User: The target is an archaeal DNA-binding protein.

Target sequence: MRDEYVRWIEEALWALDTAKILHREARYNAAAFYAQQAAELAVKALLYYVNEAPWGHSVRILLERYFEGTNMKPVDELLEAARELDRHYIPARYPNAHPDGTPHEAYDESTSRRAIEAAERES

Starting nanobody, numbered sequentially along the chain: QLQLVESGGGLVQAGGSMRLSCAASGTSTFNWMGWHRQAPGKQRELVAKIILSFPIYDDSVKGRFTISRDNTKNTVYLQMNSLKVEDTAVYYCAAIPVGGGGKYYWGQGTQVTVSS

Model: The structures and outcomes here are all model predictions, untested by experiment.

User: Nanobody W32, in CDR1, grazes target Y5. What does W32E do?

Model: This candidate is superior by the score and becomes the reference, the design that further mutations build on. E32 hydrogen-bonds to Y5, so a smaller, polar side chain may suit this spot.

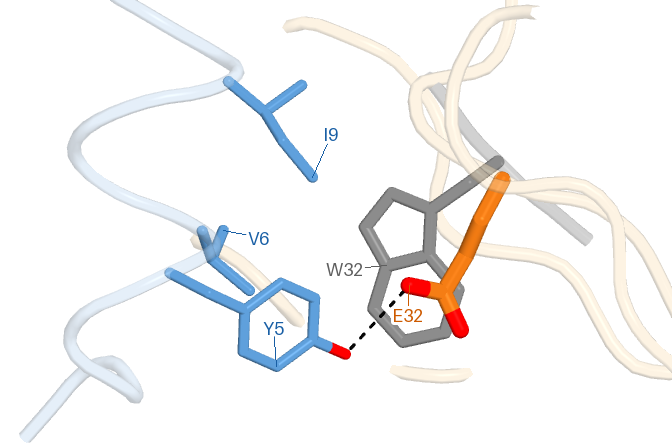
W32E beside target Y5, V6 and I9, with the old side chain gray, the new one orange and target residues blue. Dashes in these pictures mark polar contacts in a single prediction; only those that persist from model to model count as bonds in the text.

User: I56, in CDR2, rests against target Y49. What about I56L?

Model: The score is about level, so I56 stays. Leucine keeps Y49 and also reaches target Y66, without evident benefit.

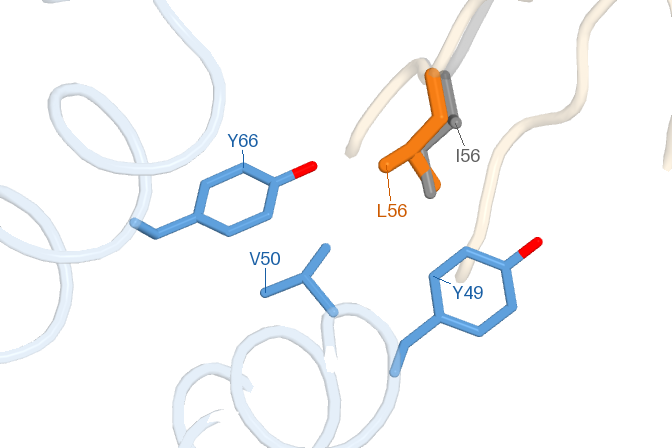
I56L with target Y49, V50 and Y66.

User: And F54H? This CDR2 phenylalanine sits among target L46, L63, L78 and E122.

Model: By the score, it is inferior. Histidine keeps L46 and hydrogen-bonds to the E122 backbone, but loses L63 and L78. A polar ring probably suits these leucines poorly.

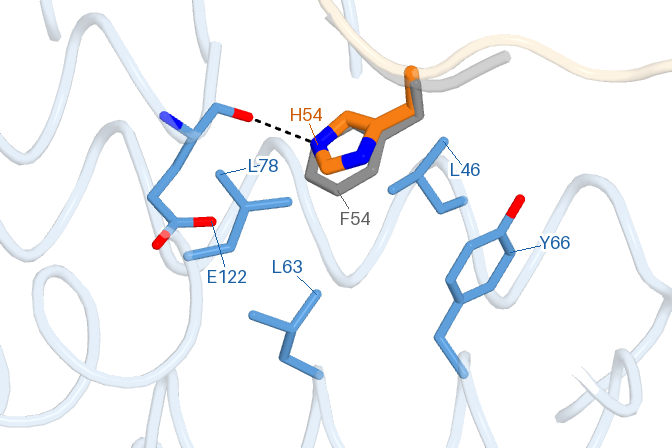
F54H with target L46, L63, L78 and E122.

User: In CDR1, F30 has no stable target contact, while E32 bonds to target Y5. How does F30L+E32W fare?

Model: The pair is inferior to the reference. L30 brushes target L13, and W32 also hydrogen-bonds to Y5 here, so that bond alone cannot explain glutamate's earlier advantage.

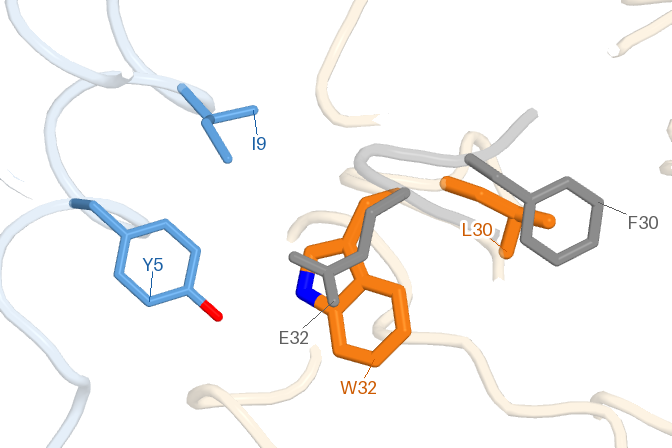
F30L+E32W with target Y5 and I9.

User: In CDR2, L52 nestles against target I9, L13, A42 and S123, and S53 hydrogen-bonds to the target's R121 backbone. What about L52V+S53D?

Model: It is far inferior by the score, and the nanobody cannot be placed reliably. Valine may underfill the site, or aspartate's charge may be unwelcome, but their effects cannot be separated.

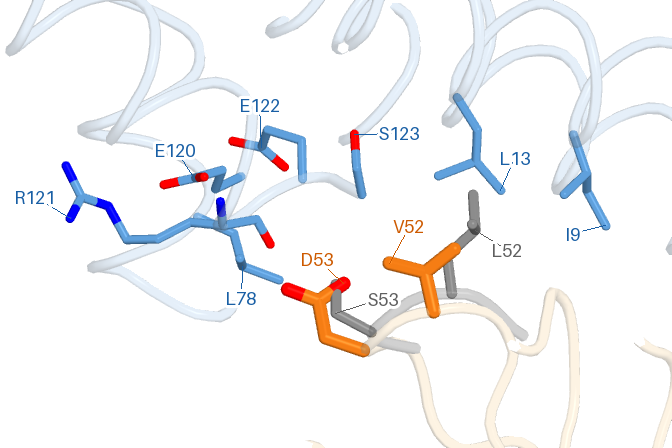
L52V+S53D laid onto the reference pose, with target I9, L13, R121 and S123.

User: What if I56W changes the isoleucine lying against target Y49?

Model: That candidate scores as inferior. Tryptophan still meets Y49, but nanobody I51 loses target Y5, suggesting that the bulky ring shifts the loop.

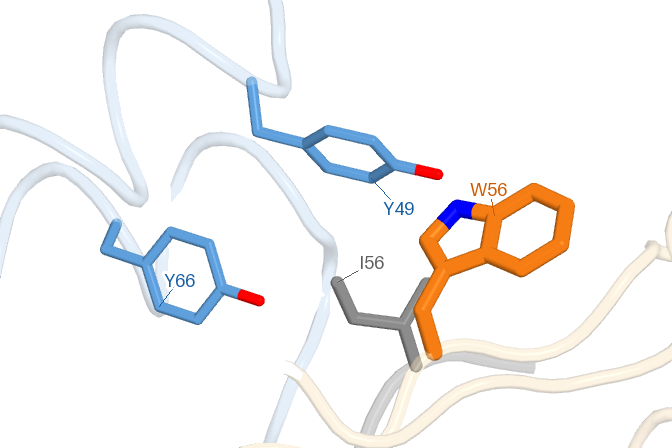
I56W with target Y49 and Y66.

User: What does F30L do alone, given that F30 has no lasting contact?

Model: It leaves the score essentially unchanged, and F30 stays. Leucine finds no steady partner either. This points to E32W as the liability in the earlier pair.

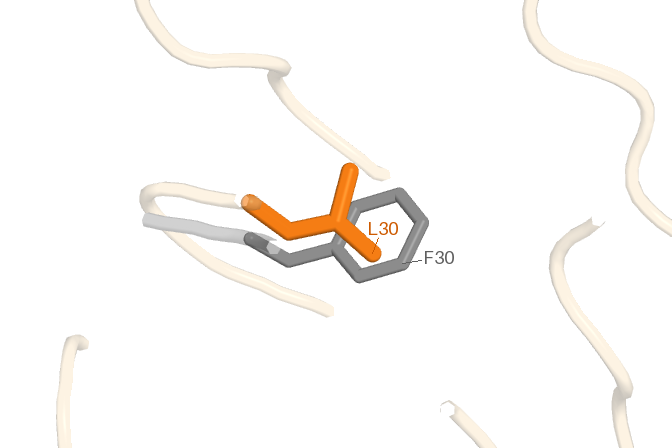
F30L, with no target residue near enough to draw.

User: I96, in CDR3, lightly touches target Y5 and V6. How does I96K compare?

Model: It roughly ties with the reference and is not kept. Lysine forms a salt bridge with target D3 and a hydrogen bond to Y5. The cost of stripping water from charged groups may offset these gains.

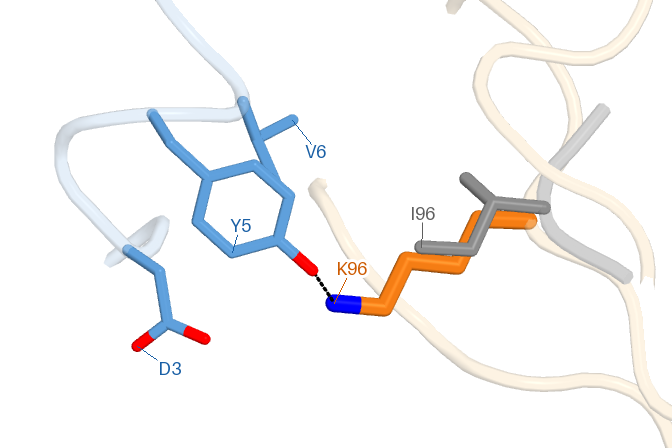
I96K with target D3, Y5 and V6.

User: E32 bonds to target Y5, and G101, in CDR3, skims target R2 and E10. What comes of E32W+G101K?

Model: The result is inferior by the score. W32 keeps the Y5 bond, K101 lies against R2, and nanobody F54 gains target Y66. Losing glutamate is a plausible cause given the earlier candidates, though G101K's own effect is unknown.

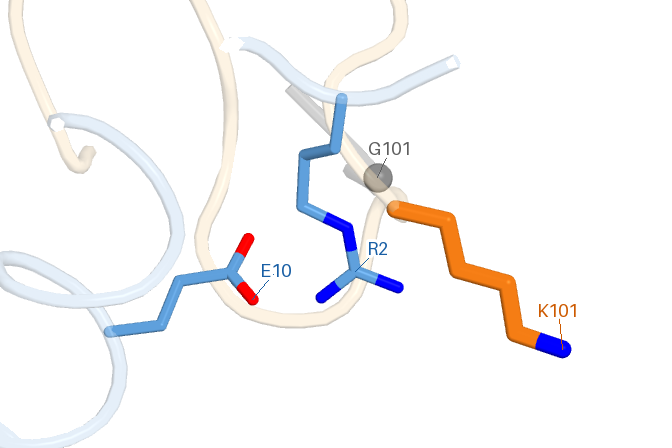
G101K with target R2 and E10.

User: How about L52I+S53W, where L52 meets target I9, L13, A42 and S123, and S53 bonds to the target's R121 backbone?

Model: This pair is inferior by a wide margin, with no dependable binding pose predicted. Isoleucine's branching near the backbone or tryptophan's bulk could disrupt the fit.

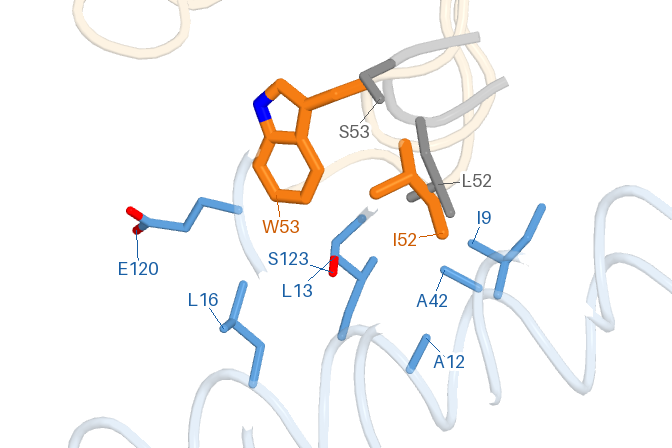
L52I+S53W with target I9, L13, A42, E120 and S123.

User: I51, in CDR2, contacts target Y5, I9, L46 and Y49, next to the site L52 fills. What does I51L+L52F do?

Model: By the score it is far inferior, and its placement on the target is uncertain. Both residues remain hydrophobic, so shape or size is the likelier problem.

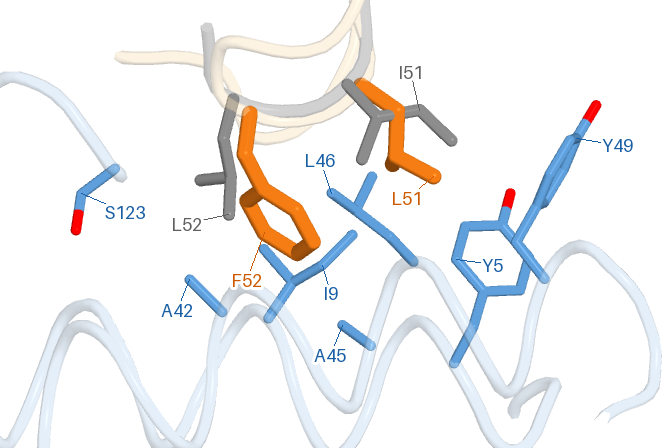
I51L+L52F laid onto the reference pose, with target Y5, I9, A42, L46 and Y49.

User: And I51L alone, against target Y5, I9, L46 and Y49?

Model: It is on a par with the reference, which keeps I51. Leucine preserves the same contacts. That implicates L52F in the preceding pair, perhaps because its ring is too large.

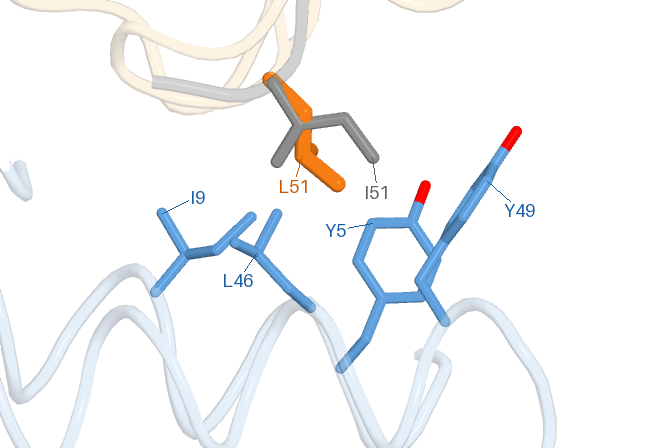
I51L with target Y5, I9, L46 and Y49.

User: Y104, in CDR3, only just reaches target Y5. What about Y104F?

Model: The score hardly moves, so Y104 stays. Phenylalanine makes no persistent contact, suggesting that the hydroxyl and its faint touch on Y5 contribute little.

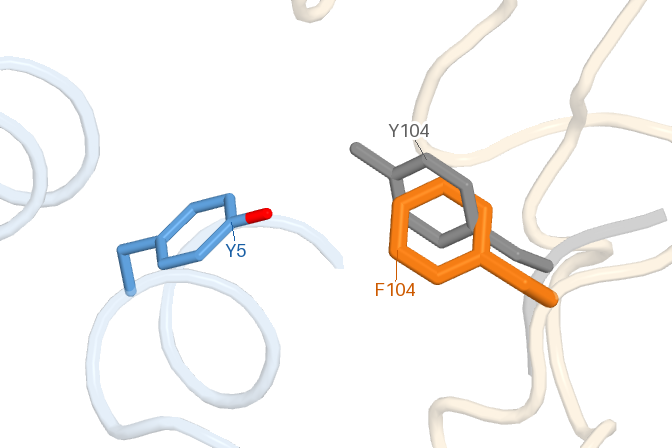
Y104F with target Y5.

User: F54L replaces the ring that meets target L46, L63, L78 and E122. How does it do?

Model: It is inferior by the score. Leucine holds L46 and L78 and adds target Y66, but gives up L63 and E122. Together with F54H, this suggests the site prefers a large, nonpolar ring.

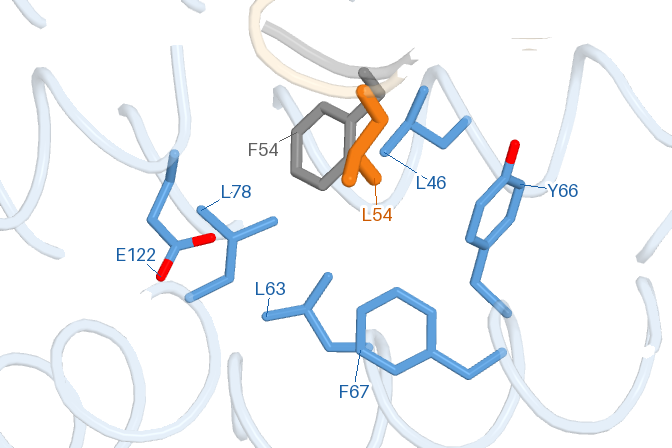
F54L with target L46, L63, Y66, L78 and E122.

User: What about L52W+F54L, changing both the leucine against target I9 and L13 and the ring against target L46, L63 and L78?

Model: The candidate is markedly inferior, and no trustworthy pose emerges. F54L alone costs less, so tryptophan probably adds to the damage by crowding the site.

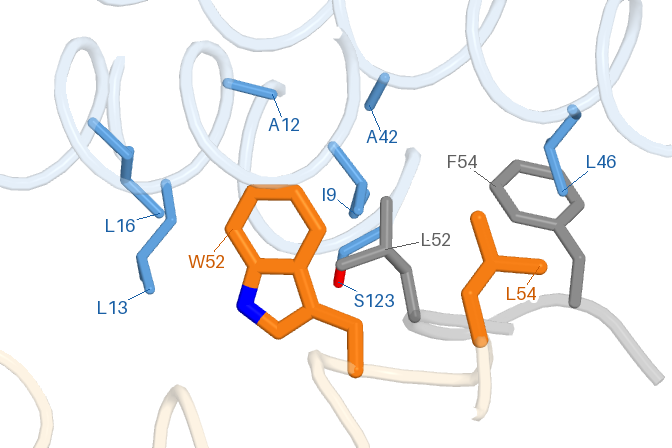
L52W+F54L with target I9, L13, A42 and L46.

User: N31, in CDR1, leans on target I9 in the reference. What does N31I do?

Model: By the score it is superior, and it becomes the reference, retaining E32. Isoleucine contacts both I9 and target E10. A nonpolar side chain probably covers this helix surface better than an amide does.

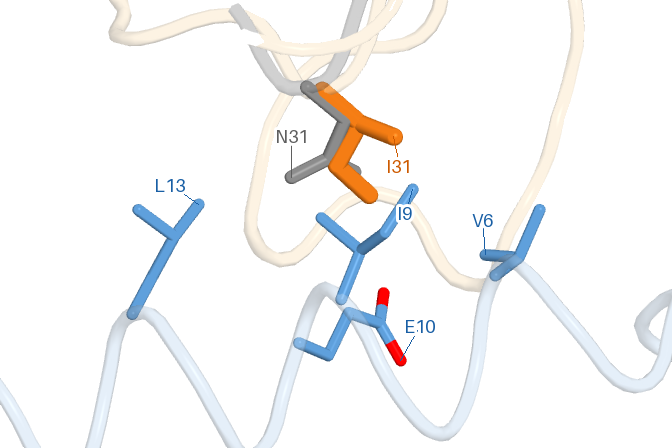
N31I with target V6, I9, E10 and L13.

User: I31 now meets target I9 and E10, while Y104 grazes target Y5. How does I31V+Y104R compare?

Model: This pair is superior by the score and is carried forward. V31 contacts target V6 as well as I9 and E10, R104 only brushes Y5, and the backbone of nanobody G99 gains a hydrogen bond to E10. The loops may settle more closely against the helix, but neither mutation can be credited alone.

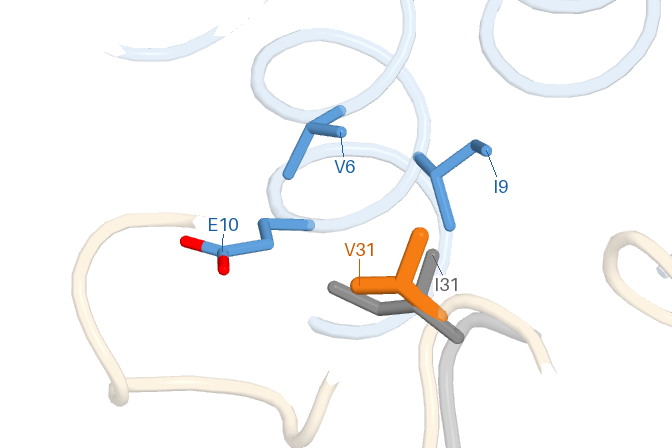
I31V with target V6, I9 and E10.

User: Which design is best overall?

Model: The one carrying N31V+W32E+Y104R, which is far superior to the start by the score and has a confidently predicted interface.

Its sequence is: QLQLVESGGGLVQAGGSMRLSCAASGTSTFVEMGWHRQAPGKQRELVAKIILSFPIYDDSVKGRFTISRDNTKNTVYLQMNSLKVEDTAVYYCAAIPVGGGGKRYWGQGTQVTVSS

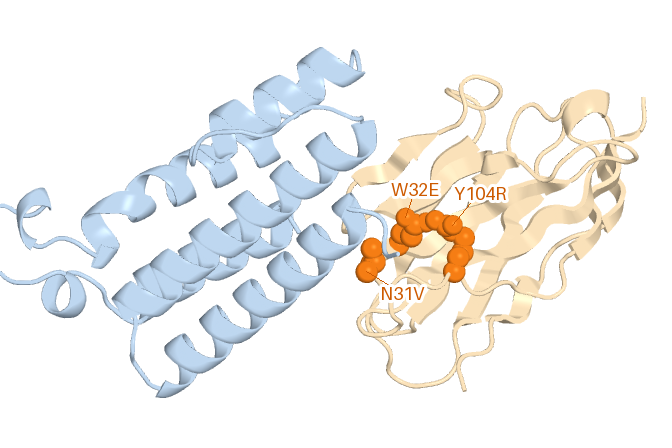
The whole final complex, with the target pale blue, the nanobody pale orange and side chains that differ from the start as orange spheres.

User: What does this target want from a binder?

Model: The predictions favor a closely fitted, hydrophobic CDR2 against the target's helices. Nanobody position 51 takes isoleucine or leucine against target Y5, I9, L46 and Y49. Position 52 favors leucine against target I9, L13 and A42, and position 54 favors phenylalanine among target L46, L63 and L78. Nanobody S53 hydrogen-bonds to the target backbone at R121 and S123, while nanobody K49 and an isoleucine or leucine at 56 meet target Y49.

Around that core, they favor a compact nonpolar residue at 31 against target V6, I9 and E10, and glutamate at 32 beside target Y5. In CDR3, I96 rests on target V6 and the G99 backbone bonds to target E10. Arginine at 104 is compatible, though its own contribution is unclear.

They disfavor tryptophan at 32 or 56, histidine or leucine at 54, and probably aromatic rings at 52. Every candidate that alters L52 also carries another mutation, but all are far inferior, so the predictions favor leaving L52 and its neighbor S53 in place.